Fitting a nanobody to a gamma-glutamyl cyclotransferase

How does a protein grip a surface where charged groups lie among oily ones? Covering an aromatic ring usually pays, but covering a carboxylate strips away water that must be replaced by a suitable partner. Our site, on the gamma-L-glutamyl-butirosin B gamma-glutamyl cyclotransferase of Devosia sp., poses both problems, with glutamates, aromatic rings and a few basic residues spread mostly over loops and helices.

The target sequence is: MTRLFVYGTLKRGCSNHAQLEGQRYLGPARTVAGYALYGLEGYPGLVRTGEGGDMVSGEVWEVDEQRLAKLDQFEGVDEGLYRRDAIGLEAPFDRDRVEAYHYLRGLEYRRKVSGDWVG

We start from this nanobody: QVQLVESGGGSAQPGGSLRLSCAVSGSISIRMYIGWFRQAPGKQRELVARIFTGNGVINYADSVKGRFTISRDNGWNTVYLQSNSLKPEDSAVYYCNVERELAGTPEYINYWGQGTQVTVSS

A model of the two together, with the target as the first chain:
């Protein structure tokens, strides 16, 4: 089981949420400062910016290994689109390792968007 | 590589319904359009409905809006076309399609199924 922070289309009420069917919702969460969301082709990309960055809102889910492998494929991990790696969250999720999909491609011509993805 | 196999075609009376299924195998990613096109004899292949995997946005051809519904399972392993209130004009070969944008390029690859015939009696 892996704790996964989702901030984009996998969130409840968003377009790909059904990919988390059967997995366990743990609650709403927010990153520490130092991140940003960028708008891509209809989905967001999360990047670490360091000091002075935003907080990103999302949800933490507990995801089994089989589902996580499917999500990695969907997020293009093997193509270098996203990498799944640790993310810094505020309490109550600040004591355990939580992972998120970090966007790996260039941000040239991309626009920073709200840290609270809707859609 | 993506492979597509359609099923559920057949004959219907006007006003009837058919449910088409497309089994999707291979790598599905967040950067794809998946859906249905159709081609009647003597006509060009035309979009019926498709979904963008990135945000779930659906596009329908004007000629099927309100009558046809595209849907999919949670893993994108099957995409469906529920075709209600069928008209003789809906008679065509229906093709499942995936359009994949190649990362880092403006180019697209299209994958097509072999098609399934829908015939609505006149």
């Amino acid at each position: 089981m892996t704790r996964l922070f989702v901030y984009g289309t996998l969130k409840r009420g968003c377009s790909n949420h059904a990919q988390l069917e059967g997995q366990r919702y743990l609650g709403p969460a927010r990153t520490v400062a130092g991140y940003a969301l960028y708008g891509l082709e209809g989905y967001p990309g999360l990047v670490r910016t360091g000091e002075g960055g935003d907080m990103v809102s999302g949800e933490v889910w507990e995801v089994d290994e089989q589902r996580l492998a499917k999500l990695d494929q969907f997020e293009g991990v093997d193509e270098g689109l996203y990498r799944r790696d640790a993310i810094g969250l505020e309490a109550p999720f600040d004591r355990d390792r939580v992972e998120a999909y970090h966007y790996l491609r260039g941000l040239e011509y991309r626009r920073k968007v709200s840290g609270d993805w809707v859609g | 590589q993506v492979q597509l196999v359609e099923s559920g075609g057949g004959s219907a009376q006007p006003g009837g319904s058919l449910r088409l299924s497309c089994a999707v195998s291979g790598s599905i990613s967040i950067r794809m359009y998946i859906g249905w096109f159709r081609q009647a004899p003597g006509k060009q292949r035309e979009l019926v409905a498709r979904i963008f995997t990135g945000n779930g946005v659906i596009n329908y051809a004007d000629s099927v809006k309100g009558r046809f519904t595209i849907s999919r399972d949670n893993g994108w392993n099957t995409v469906y076309l529920q075709s209600n209130s069928l008209k003789p004009e809906d008679s065509a070969v229906y093709y499942c399609n995936v359009e994949r944008e190649l990362a880092g390029t403006p180019e697209y690859i299209n994958y097509w199924g072999q098609g399934t015939q829908v015939t609505v009696s006149s």

Numbering is sequential along each chain and follows no antibody scheme. Nobody has measured binding here, and every structure and outcome comes from a predictive model. At each step, a script makes replacements in the best design so far, which we call the parent.

We begin with I28W in CDR1 and G54I in CDR2, a pair computed to be unfavorable. Both add hydrophobic bulk to binding loops, but neither parent nor variant can be placed reliably on the target, so contacts offer no explanation.

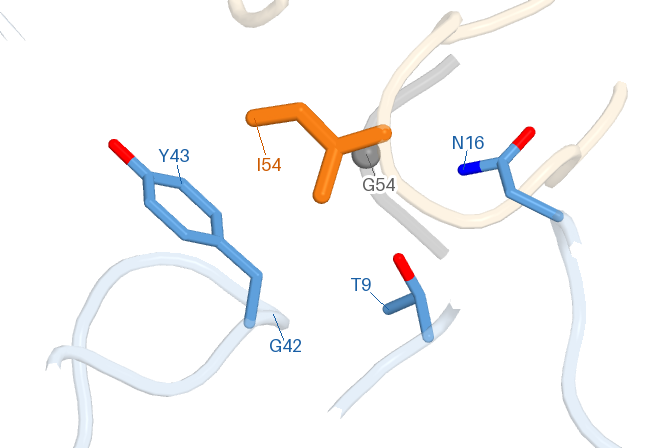
G54I is shown with target Thr9, Asn16, Gly42 and Tyr43, with the old residue gray, the new one orange and the target's residues blue. Each close-up shows one of several predicted models, with close polar atoms joined by dashes; the description keeps to bonds found in a majority of the models.

Step two makes T53L and G54T in CDR2, and the variant is predicted to bind worse. Position 53 loses a hydroxyl and position 54 the flexibility of glycine, while the binding geometry remains uncertain.

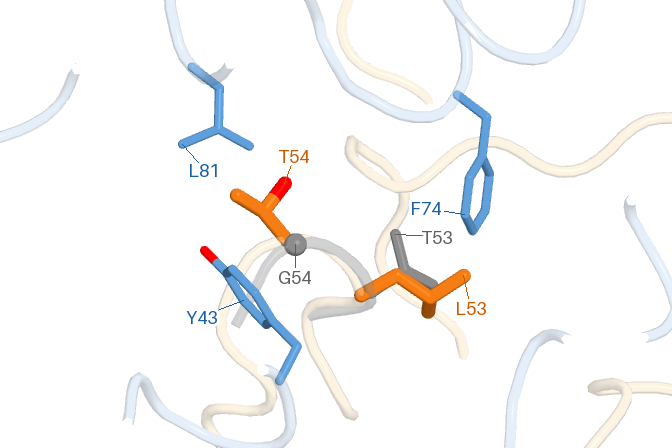
T53L and G54T appear with target Tyr43, Phe74 and Leu81, with the old binder overlaid on the new pose.

Next, S27D in CDR1 and A103D in CDR3 give a poorer predicted binder. Extra carboxylates may be unwelcome at a glutamate-rich site, although without a dependable complex that is only a guess.

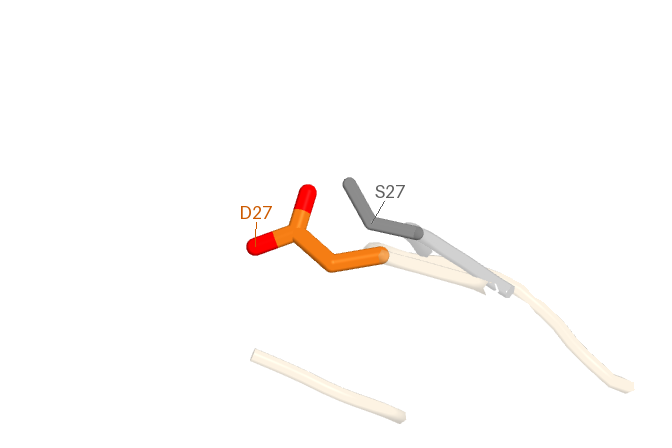
S27D is shown with the old binder overlaid on the new pose and no target residue near enough to draw.

G54F, on its own, is computed to be unfavorable. An aromatic ring in CDR2 still leaves the nanobody without a settled placement, and the starting design remains the parent.

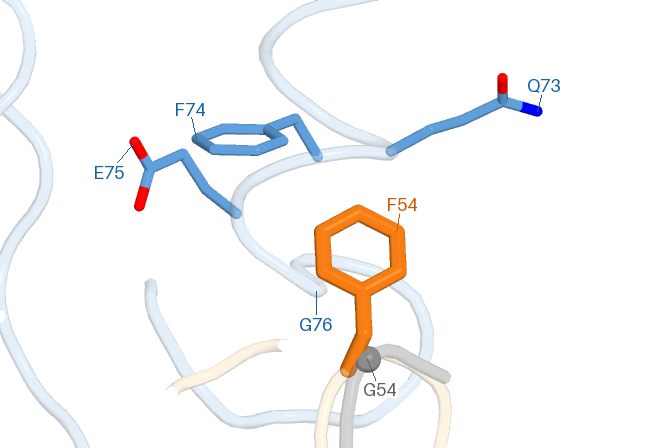
G54F appears with target Gln73, Phe74, Glu75 and Gly76, with the old binder overlaid on the new pose.

Step five combines I30R in CDR1 with G56N in CDR2, and the result is predicted to bind far better. We now have a well-defined complex. The binder's Arg30 forms a salt bridge with target Glu75, hydrogen bonds to Thr9 and lies against Tyr43, Phe74 and Leu81, while its backbone hydrogen bonds to that of Phe74. Arginine seems suited to this mixed patch because its hydrocarbon stem ends in a charged donor group, which isoleucine lacks. The binder's Asn56 adds a hydrogen bond to the backbone of target Ser15. We cannot divide the credit, and both replacements go forward.

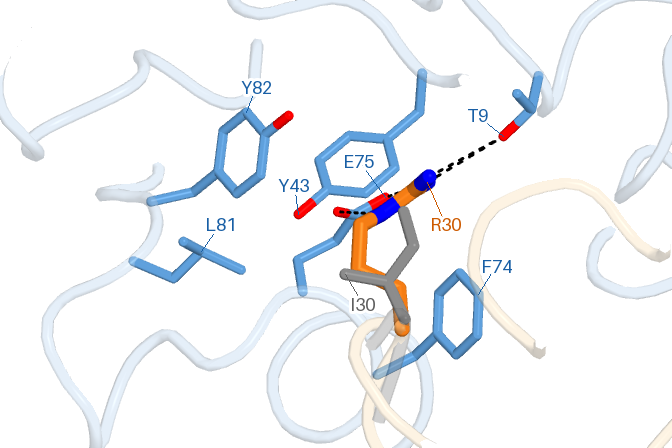
I30R is shown among target Thr9, Tyr43, Phe74, Glu75, Leu81 and Tyr82.

F52Q and N55S, both in CDR2, make a poorer predicted binder. Phe52 rests against target Glu41 and Tyr43, whereas glutamine only grazes Glu41. Serine at 55 keeps the contact with target Gly42. Nearby, the binder's Arg31 loses its hydrogen bond to target Tyr43, and its Glu101 approaches the like-charged target Glu41. The missing ring may unsettle this region, though the pair does not isolate it.

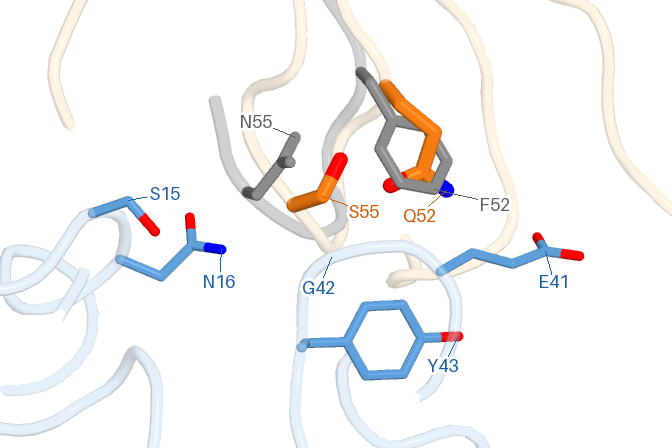
F52Q and N55S appear with target Ser15, Asn16, Glu41, Gly42 and Tyr43.

With R31I in CDR1, the nanobody is predicted to bind far worse. Arg31 makes a salt bridge to target Glu41, hydrogen bonds to Tyr43 and touches Leu81. Isoleucine can supply neither polar interaction, and the complex is no longer well defined. Those bonds apparently outweigh the cost of sitting near the target's positive Arg110.

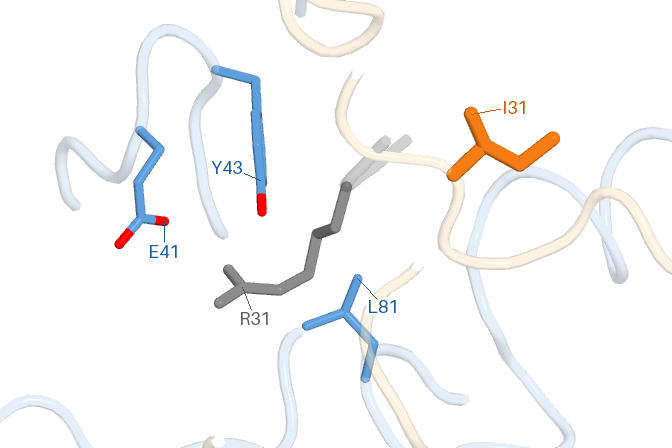
R31I is shown with target Glu41, Tyr43 and Leu81, with the variant overlaid on the earlier pose.

At the same position, R31M is computed to be unfavorable, though less severely. Methionine keeps the contact with target Leu81 but loses the bonds to Glu41 and Tyr43. A flexible, unbranched chain probably imitates the stem of arginine better than isoleucine does. Arg31 stays.

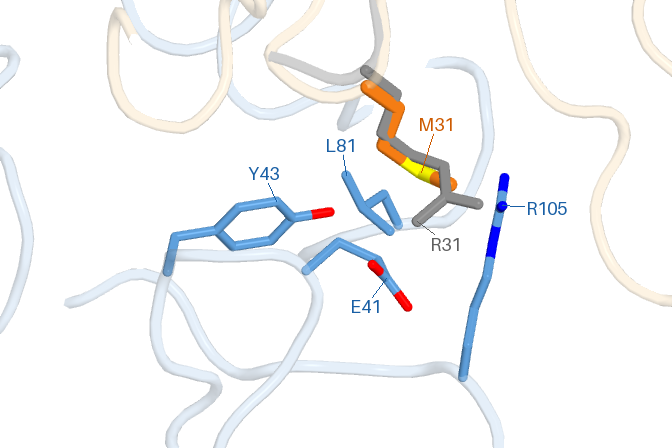
R31M appears with target Glu41, Tyr43, Leu81 and Arg105.

Step nine brings S29N in CDR1 and N56T in CDR2, yielding a better predicted binder. Ser29 merely brushes target Gln73, Phe74 and Glu79, while the longer Asn29 lies against Phe74 and hydrogen bonds to Glu79. Thr56 trades the hydrogen bond to target Ser15 for packing, and the binder's framework Trp76 gains a hydrogen bond to target Asn16. Either replacement could be responsible, and both enter the parent.

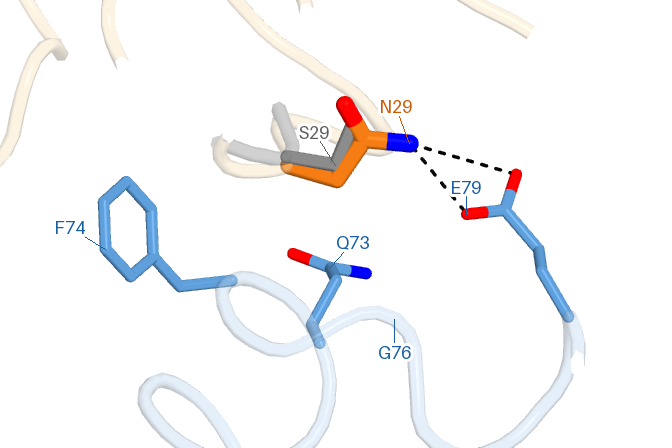
S29N is shown with target Gln73, Phe74, Gly76 and Glu79.

R30M in CDR1 with G54I in CDR2 is computed to be strongly unfavorable. The nanobody loses its defined placement. Methionine cannot reproduce the bonds from the arginine tip to target Glu75 and Thr9. Gly54 makes light contact with target Thr9, Ser15, Asn16, Gly42 and Tyr43, where isoleucine may not fit. Either change could do the damage.

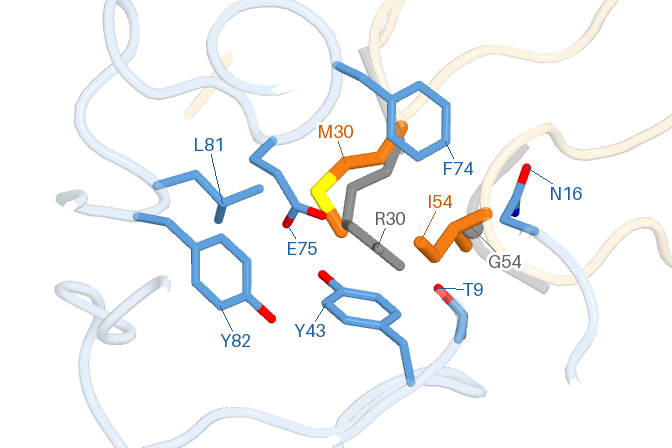
R30M and G54I appear with target residues including Thr9, Asn16, Tyr43, Phe74 and Glu75.

Pairing N29S with R31I in CDR1 gives a far poorer predicted binder. It removes the amide that bonds to target Glu79 and the arginine that bonds to target Glu41 and Tyr43, and no reliable complex remains. R31I alone had a similar effect earlier, so it may suffice here.

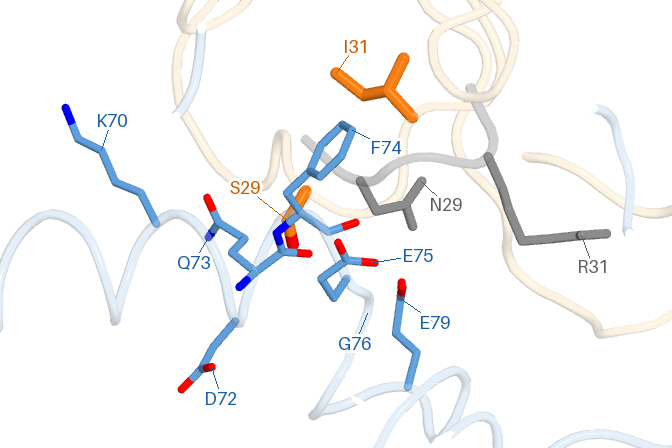
N29S and R31I are overlaid on the earlier pose, with target residues including Gln73, Phe74, Glu75 and Glu79.

Step twelve is R100K in CDR3, which is predicted to bind better. Both side chains form a salt bridge with target Glu79, so the contacts do not explain the gain. The compact charged group of lysine might simply fit more easily. Lys100 joins the parent.

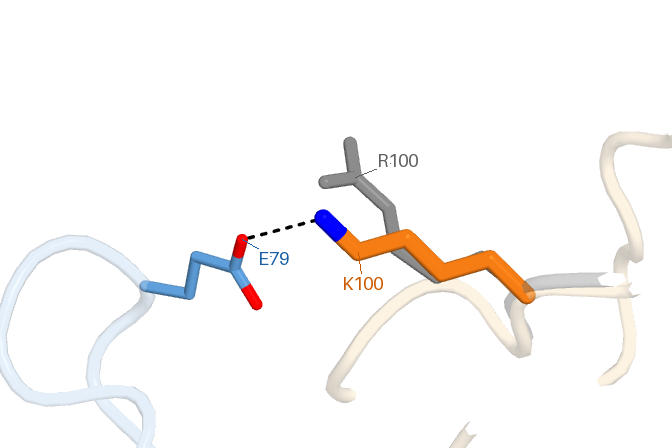
R100K is shown with target Glu79.

G26A and I28L, in CDR1, are together computed to be unfavorable. The backbone hydrogen bond from Gly26 to target Gln73 disappears, although the binder's Ser27 picks up a bond and packing with that glutamine. Leucine at 28, like isoleucine, only skims target Gln73 and Phe74. Perhaps the loop prefers a shape that the original residues allow.

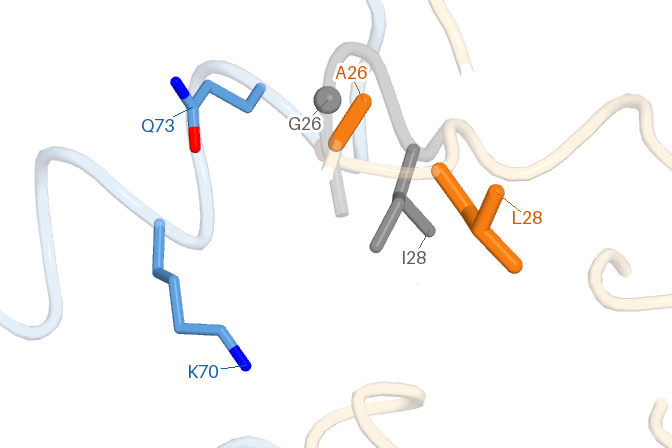
G26A and I28L appear with target Lys70 and Gln73.

I34M in CDR1 and N55S in CDR2 leave predicted binding about the same. Neither residue at 34 has a lasting target contact, and serine at 55 meets target Gly42 as asparagine does. We keep the parent.

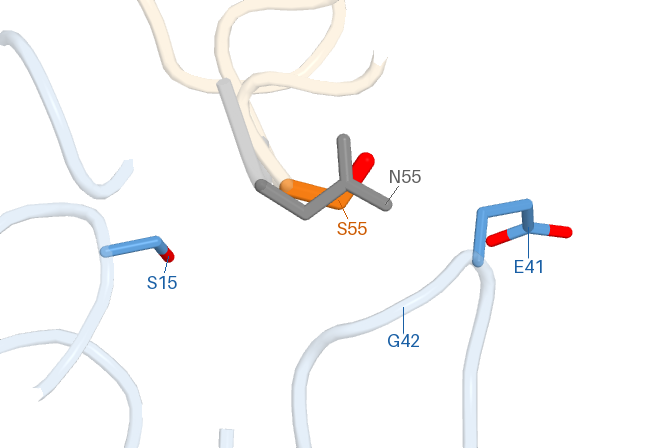
N55S is shown with target Ser15, Glu41 and Gly42.

S27K in CDR1 with T56G in CDR2 is computed to be roughly neutral. Where Ser27 hardly reaches the target, lysine forms a salt bridge with target Asp78, while glycine at 56 gives up most of the contact with target Ser15. The effects may cancel, or both may be small. Neither replacement is kept.

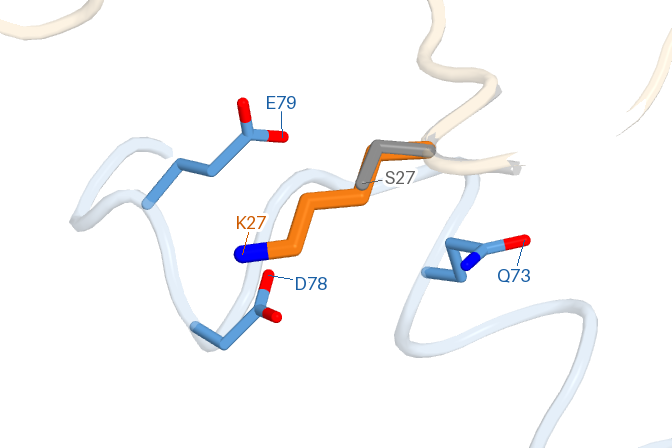
S27K appears with target Gln73, Asp78 and Glu79.

With F52S in CDR2 and A103P in CDR3, the design is predicted to bind much worse. Serine loses the ring's contacts with target Glu41 and Tyr43. Proline settles against target Arg105, which alanine scarcely meets, but also restricts the backbone. Both variants lacking Phe52 fare badly, which suggests that the ring matters, though each carries a second change.

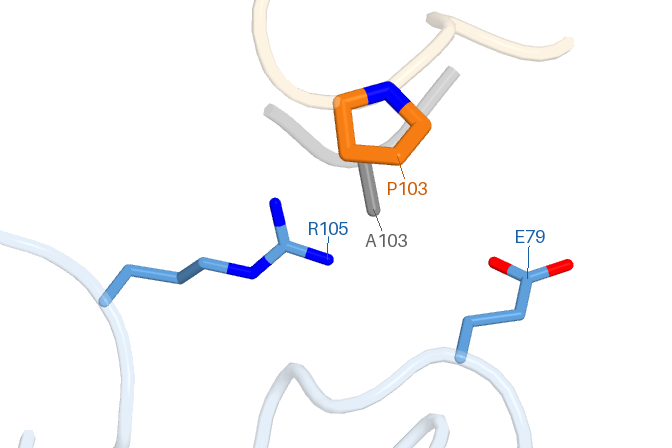
A103P is shown with target Glu79 and Arg105.

N29S in CDR1 and T53I in CDR2 produce a much poorer predicted binder. Serine retains the contacts with target Phe74 and Glu79. Ile53 keeps the backbone hydrogen bond to target Asn16 and newly touches Phe74. Meanwhile, the binder's Trp76 loses its packing against target Phe74, and its Arg30 exchanges packing on target Leu81 for Glu75. Isoleucine may be displacing its neighbors, but these shifts do not clearly explain so large a loss.

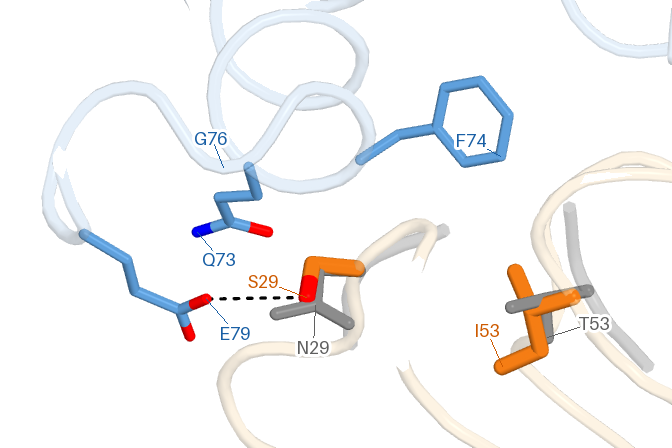
N29S and T53I appear with target Gln73, Phe74, Gly76 and Glu79.

The best design overall is therefore the parent from step twelve, carrying S29N, I30R, G56T and R100K relative to the start. It is a far better predicted binder than the starting nanobody, with a confidently modelled interface.

Its sequence is: QVQLVESGGGSAQPGGSLRLSCAVSGSINRRMYIGWFRQAPGKQRELVARIFTGNTVINYADSVKGRFTISRDNGWNTVYLQSNSLKPEDSAVYYCNVEKELAGTPEYINYWGQGTQVTVSS

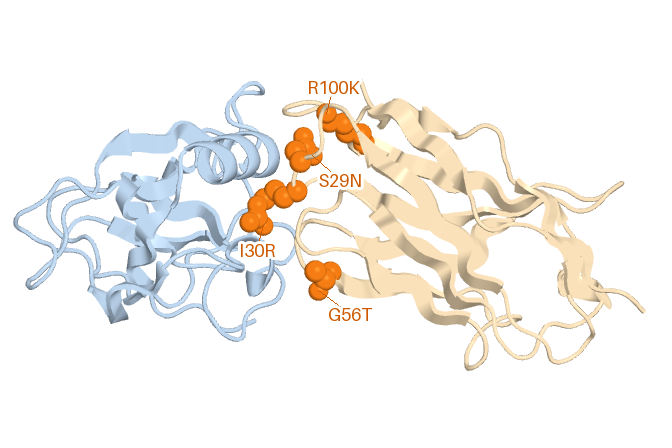
The whole final complex shows the target in pale blue and the binder in pale orange, with side chains that differ from the start as orange spheres.

So what does this target want? The predictions favor long, positive side chains that reach its glutamates. Binder Arg30 and Arg31 pair with target Glu75 and Glu41 while lying against hydrophobic surface. Target Glu79 takes a salt bridge from binder position 100, preferably lysine, and a hydrogen bond from the small polar Asn29.

Around that center, the favored binder keeps an aromatic ring at 52, threonine at 53 and 56, and glycine at 26 and 54, whose backbones bond to target Gln73 and Asn16. Its framework contributes too, with Trp76 against target Phe74 and polar contacts from Arg72, Asn74, Gly75 and Asn77, although none of these is varied. Positions 27, 34, 55 and 56 appear to allow some change.

The predictions argue most directly against hydrophobic substitutes for Arg31. Mostly through paired replacements, they also discourage removing Arg30 or Phe52 and adding bulk at 53 or 54. At this site, they favor hydrophobic contact that comes with a partner for the neighboring charges.